Biochemist: The target is an integron cassette protein from Gammaproteobacteria containing an Hfx-Cass5 domain: MEIEEISKVEILDNEEMHIVLASGGKPGYQMIYREASEVYWDNERKSFKAPAPRKWSYADWFHHIVKVTHSCSIKLVLVNSTQWVNVPSEVKAGICAK

The starting design is a 73-residue minibinder: SRMLRRVRRELEELRREVEAYRGVSHLGESFLSFVEFLLEYAEENPAEARRYARMLREDFERFKRAVARARAQ

Modelled complex:
Amino acid sequence: MEIEEISKVEILDNEEMHIVLASGGKPGYQMIYREASEVYWDNERKSFKAPAPRKWSYADWFHHIVKVTHSCSIKLVLVNSTQWVNVPSEVKAGICAK
Amino acid sequence: SRMLRRVRRELEELRREVEAYRGVSHLGESFLSFVEFLLEYAEENPAEARRYARMLREDFERFKRAVARARAQ
């Protein structure tokens, strides 16, 4: 089980949510698309990313990514130093409530 | 090294083919991003880059078939 600290959760202007890893990730994370539709690794941003919401909320997408990565032996963890950029407080509350 | 040259050649061919699918979907963009990463990664890790390149080629061929099926509908 690989533990990956989340350095930042950011919602971009294109409405994608990015979960940025403090480590910068590993080459194999590029293969995440094999495990779930619409979950991708962004190597430039060093993040797992979700599409702009349609039916699911941002919190739903966050928890889905956590579940998908966990099935790949990757444990994503929020830490005190995690930065939240352009994330509404309601969304952050839903992510953290689990 | 000879492995590096072979890997680079395979990746350059893959990049050319993947480029034709730029903008088709997020997956198409991900393939292009991955190829460009592997070209850089291969400089220090040619054997590992070759393994990923082969996996990526396999996935890309599957993606091409899926796009072709969708366009035929």

Where do they meet?

Structural biologist: The binder's second and third helices cover the target's helical P27, G28, Q30, M31, Y33 and R34, strand residue Y40 and loop residue N43. Helix 2 supplies mostly aromatic and hydrophobic side chains, while helix 3 brings acidic E58 and D59 to the target's R34. All structures and binding outcomes here are computed, not measured, and may be mistaken.

Biochemist: Is there any binding penalty from F34Y, Y52H and E58D together?

Structural biologist: Yes, a large predicted penalty. Originally, binder F34 rests on target Q30 and M31, binder Y52 covers target P27 and hydrogen-bonds to the G28 backbone, and binder E58 pairs with target R34. The variant has no reliable placement, so I can't single out a replacement.

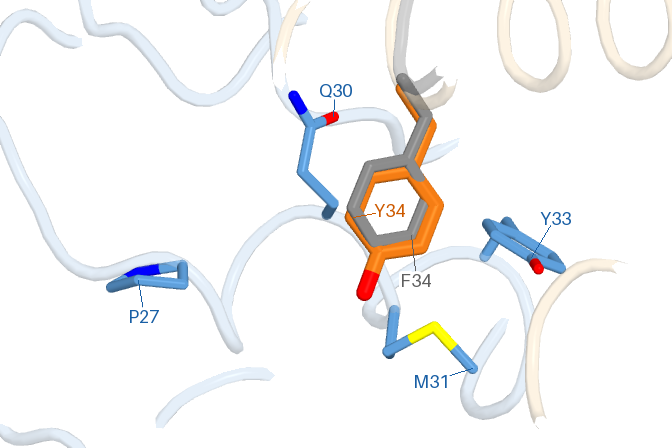
F34Y beside target P27, Q30, M31 and Y33, with the old side chain gray, the new one orange and target residues blue. Each close-up shows one of several predicted models, with close polar atoms joined by dashes; the discussion ignores those that don't recur across predictions.

Biochemist: Give a verdict on L27R, L56F and E58G: tighter, looser or the same?

Structural biologist: Much looser, by prediction, with no dependable docking. The design puts a charge where binder L27 meets target Y33, enlarges neighboring binder L56 and removes the acid facing target R34. Any of these could contribute.

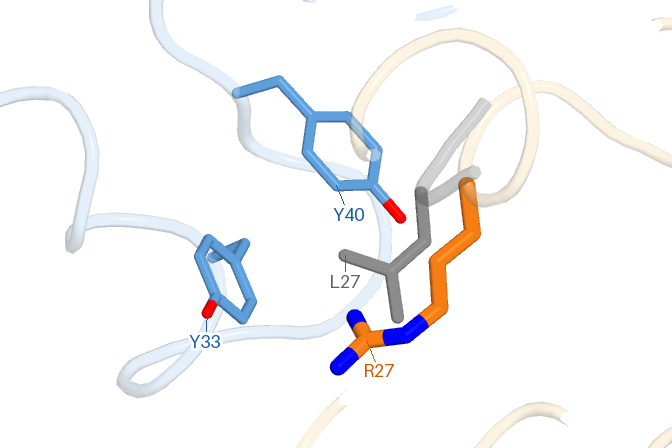
L27R with target Y33 and Y40.

Biochemist: Sort H26S into a bin: stronger binder, weaker binder or no change.

Structural biologist: A predicted stronger binder. On helix 2, serine touches target Y40 as histidine did, while binder D59 loses its packing against target R34. That doesn't explain the gain, though a smaller side chain may fit more easily. This becomes the best design so far.

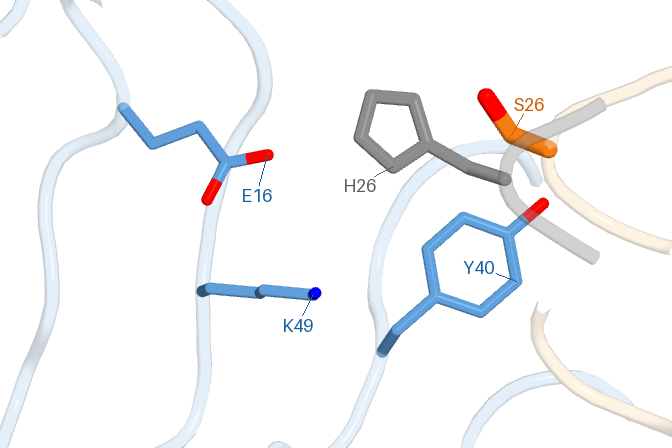
H26S with target E16, Y40 and K49.

Biochemist: Is binding diminished when L27A is added?

Structural biologist: Yes, greatly, in the prediction. Binder L27 lies against target Y33, and its backbone hydrogen-bonds to target Y40. Alanine keeps neither interaction and only grazes Y40. A methyl group is probably too short to cover the tyrosine ring.

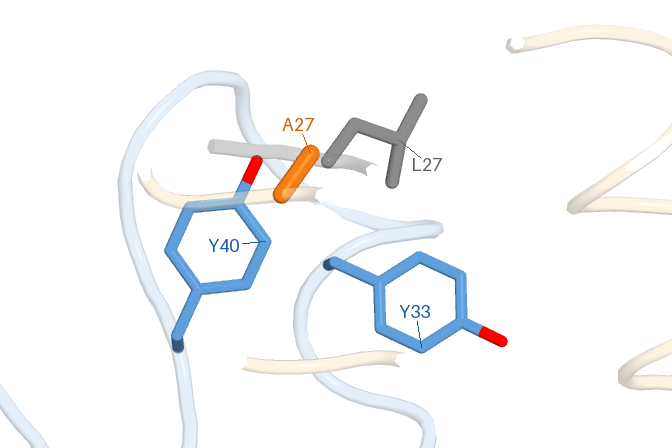
L27A with target Y33 and Y40.

Biochemist: Does F34Q carry a penalty?

Structural biologist: A heavy one is predicted. In the best design so far, binder F34 touches target Q30, M31 and Y33. Glutamine loses M31, and binder F31 comes off Y33. New hydrogen bonds elsewhere don't compensate, perhaps because a polar amide is costly to bury here.

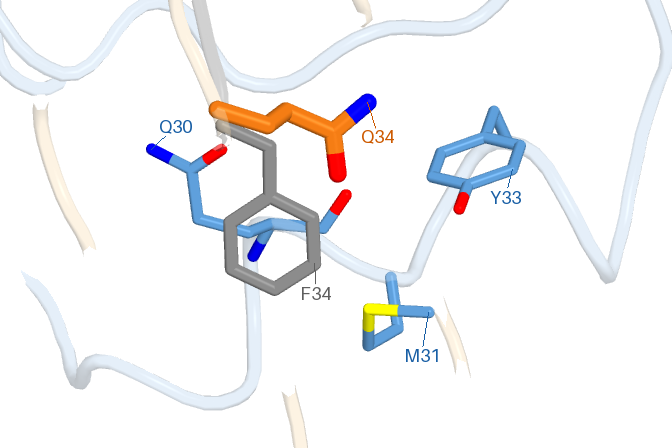
F34Q with target Q30, M31 and Y33.

Biochemist: Tighter, looser or the same with F34N, F37M and D59E?

Structural biologist: Far looser is the prediction, and the binder's placement becomes uncertain. Helix 2 gives up the rings facing target M31 and P27, and the helix 3 acid beside target Y33 and R34 grows longer. Their effects can't be separated here.

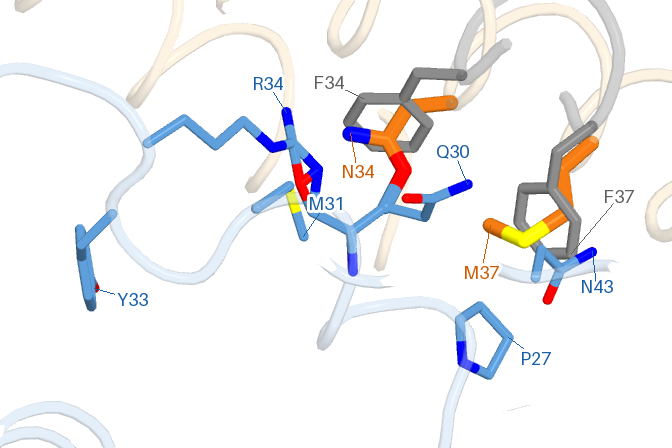
F34N and F37M with target P27, Q30, M31, Y33, R34 and N43.

Biochemist: Which bin takes D59E alone?

Structural biologist: A much weaker predicted binder. Binder D59 hydrogen-bonds to target Y33 and forms a salt bridge with target R34. Glutamate keeps the charge, yet no trustworthy complex emerges. Its extra methylene presumably carries the carboxylate beyond the spot that serves both partners.

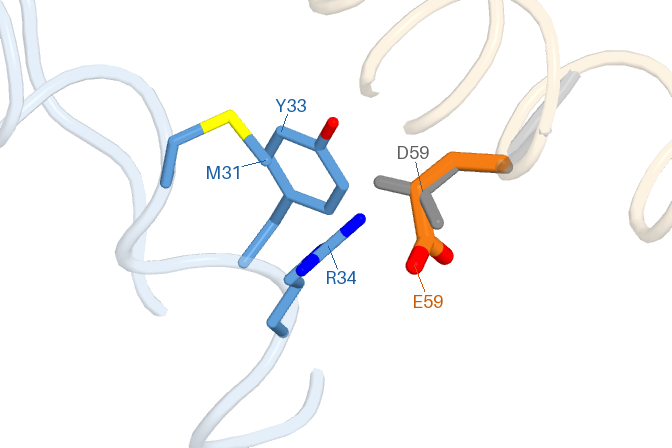
D59E, laid onto the earlier design's pose, with target M31, Y33 and R34.

Biochemist: Does L56Y diminish binding?

Structural biologist: Yes, sharply, as modelled. Binder L56, on helix 3, only brushes target Y33, yet with tyrosine the binder finds no convincing position. So light a contact doesn't explain that; the ring might crowd the interface or the binder's own helices.

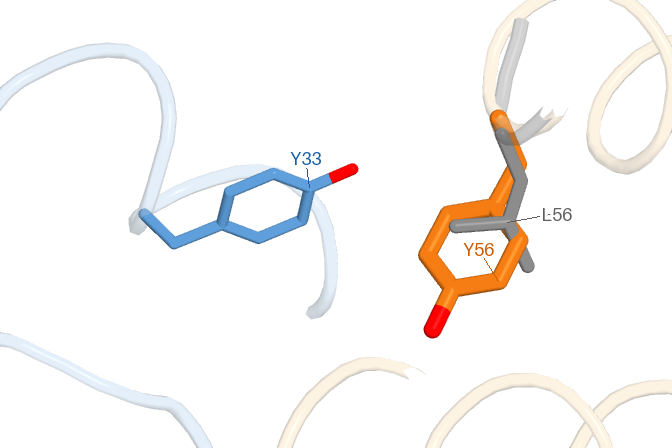
L56Y with target Y33.

Biochemist: Any penalty from F37D?

Structural biologist: Yes, a clear predicted penalty, though not a drastic one. Binder F37 spans target P27 and N43, whereas aspartate reaches only N43. A short, charged side chain is likely a poor partner for proline's nonpolar ring.

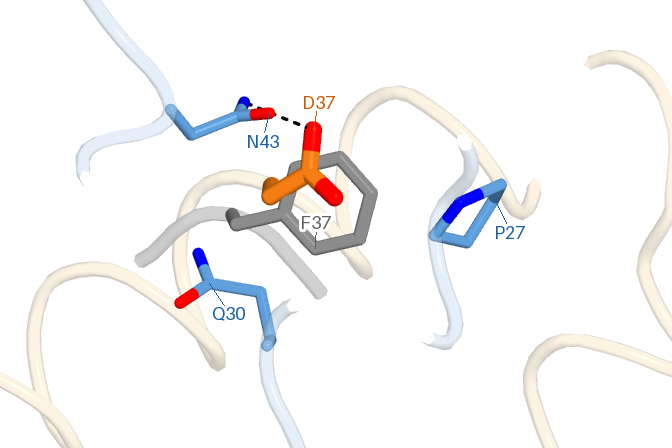
F37D with target P27, Q30 and N43.

Biochemist: Your verdict on F31V?

Structural biologist: Much looser, computationally. Binder F31 leans on target Y33, but valine makes no lasting target contact, and binder F37 also leaves target N43. Being hydrophobic apparently isn't enough without the reach.

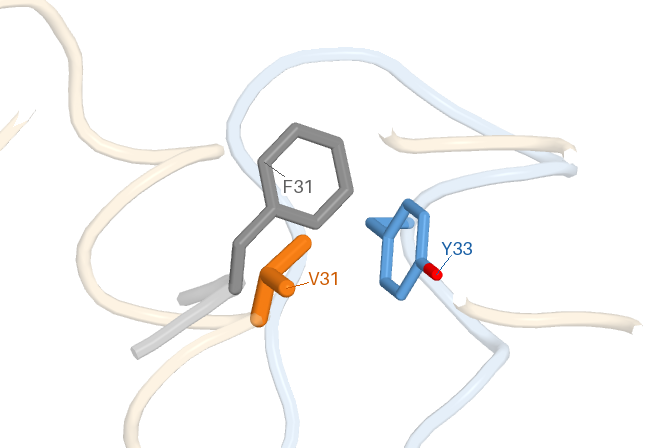
F31V with target Y33.

Biochemist: How would you sort L27R, F34L and L56I together?

Structural biologist: As a far weaker binder, by prediction. Arginine still meets target Y33 but loses the backbone hydrogen bond to target Y40. Leucine keeps target Q30 and Y33, while isoleucine takes over the target's M31. Binder S26 and S30 leave Y40, and binder F31 leaves Y33. No single replacement can be blamed, and H26S remains the only one kept.

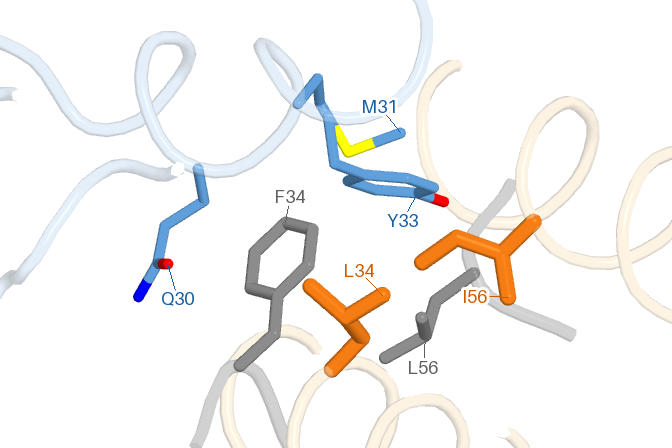
F34L and L56I with target Q30, M31 and Y33.

Biochemist: Is binding diminished by A20E, S30K and A66E?

Structural biologist: No, it is predicted to be enhanced. Binder positions 20 and 66, on helices 1 and 3, have no persistent target contact before or after. Binder K30 retains serine's contact with target Y40 and adds a hydrogen bond to the target's W41 backbone. Lysine's reach is a plausible explanation, but it isn't isolated. All three replacements join the best design so far.

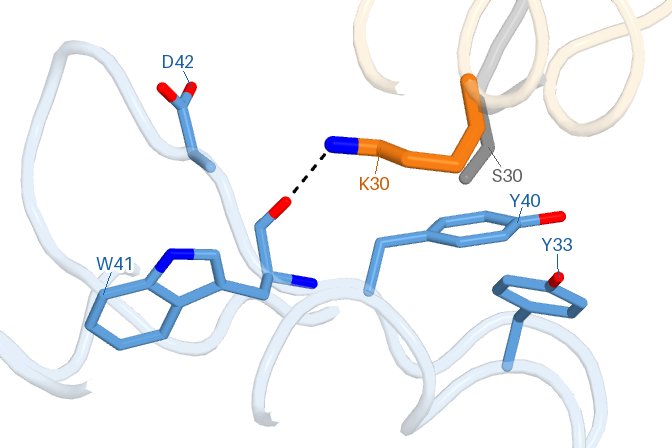
S30K with target Y33, Y40, W41 and D42.

Biochemist: On that background, any penalty from F34M?

Structural biologist: Yes, a large one is computed. Methionine keeps target Y33 but loses target Q30 and M31, and the binder shifts. Hydrogen bonds to the target's W41 and G28 backbones disappear, as does binder F31's contact with Y33. This flexible chain may be too poor a brace.

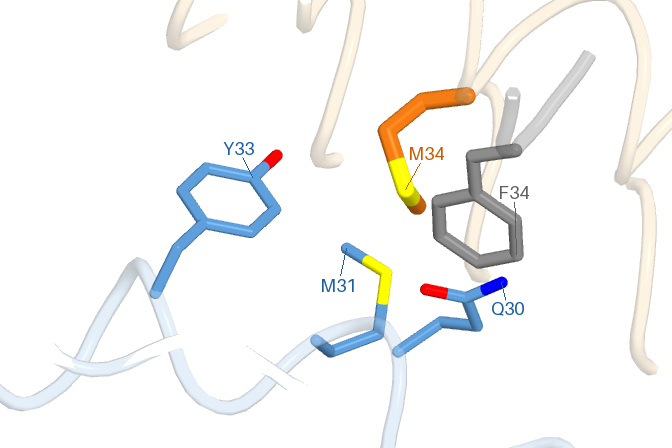
F34M with target Q30, M31 and Y33.

Biochemist: Tighter, looser or the same for F34M, F37W and E58L?

Structural biologist: Predicted to be much looser, with no credible arrangement. Tryptophan adds bulk where binder F37 meets target P27, Q30 and N43, and leucine can't form a salt bridge with target R34. F34M already fares badly alone, so this says little about the others.

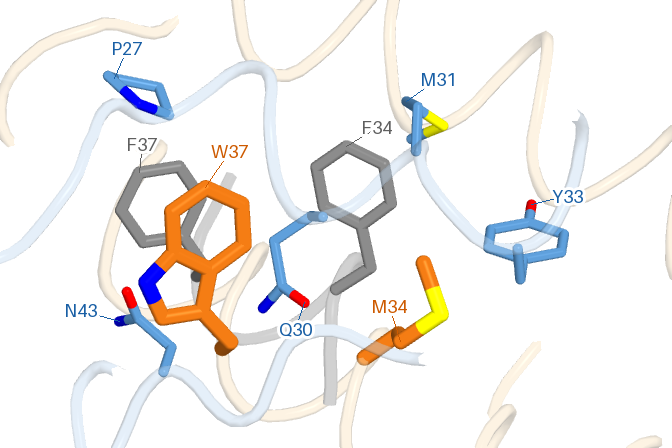
F37W and F34M with target P27, Q30, M31, Y33 and N43.

Biochemist: Which bin for K30R, F31V and E58I?

Structural biologist: A much weaker predicted binder, again without a reliable position. The design swaps the lysine reaching target W41, shortens the side chain against target Y33 and drops an acid facing target R34. F31V, costly by itself earlier, could be enough to explain it.

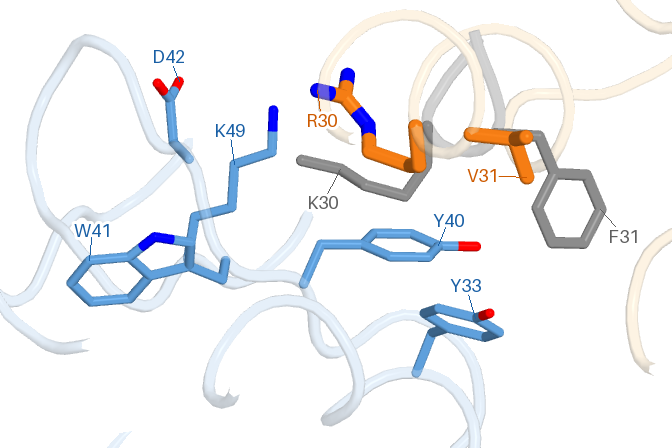
K30R and F31V with target Y33, Y40, W41, D42 and K49.

Biochemist: Is binding diminished by F34L alone?

Structural biologist: No, it is greatly enhanced in the prediction. Leucine keeps target Q30 and Y33 while giving up target M31. Binder S26 gains a hydrogen bond to target Y40, and binder K30 settles against Y33. I infer that a compact, branched, nonpolar side chain seats helix 2 better than a ring, an amide or methionine. Its earlier poor showing came alongside L27R and L56I, before K30 was present. This is now the best design so far.

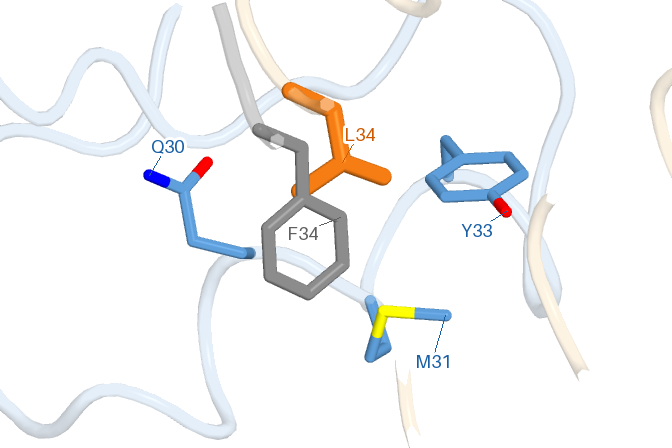
F34L with target Q30, M31 and Y33.

Biochemist: Any penalty from S26P?

Structural biologist: Yes, a large predicted penalty. Proline still touches target Y40 but loses serine's hydrogen bond to it. It has neither a hydroxyl nor a backbone NH, and may also strain this part of helix 2.

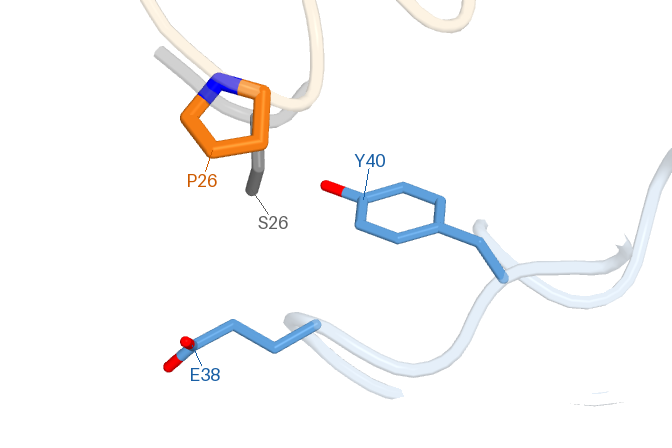
S26P with target E38 and Y40.

Biochemist: Which design is best overall?

Structural biologist: The one carrying A20E, H26S, S30K, F34L and A66E. It has a confidently modelled interface and is predicted to bind far better than the start. Its sequence is: SRMLRRVRRELEELRREVEEYRGVSSLGEKFLSLVEFLLEYAEENPAEARRYARMLREDFERFKREVARARAQ

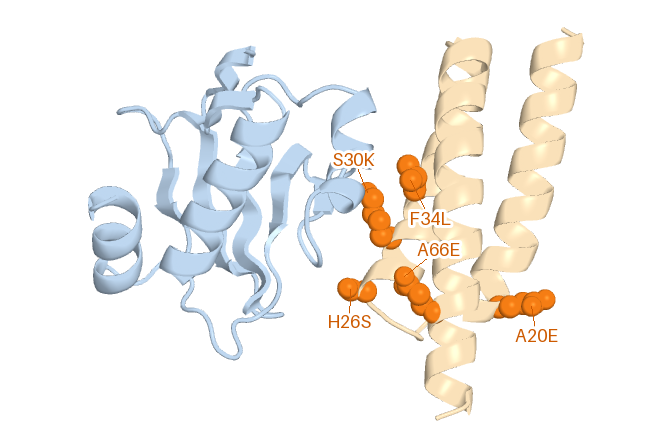
The whole final complex, with the target pale blue, the binder pale orange and side chains that differ from the start as orange spheres.

Biochemist: What does this target want from a binder?

Structural biologist: The predictions favor surrounding target Y33 with well-fitted hydrophobic side chains: leucine at binder position 27, phenylalanine at 31 and leucine at 34. Near target Y40 and W41, they favor a small hydrogen-bonding serine at binder position 26 and probably a long lysine at 30. Binder D59 needs its short acidic side chain to engage both target Y33 and R34.

Binder F37, Y41 and Y52 cover target P27, while binder M55 and E58 meet target R34, though of these only F37 is tested alone. The predictions argue against shrinking binder residues 27 or 31, lengthening 59, or placing proline at 26, glutamine or methionine at 34, aspartate at 37 or tyrosine at 56.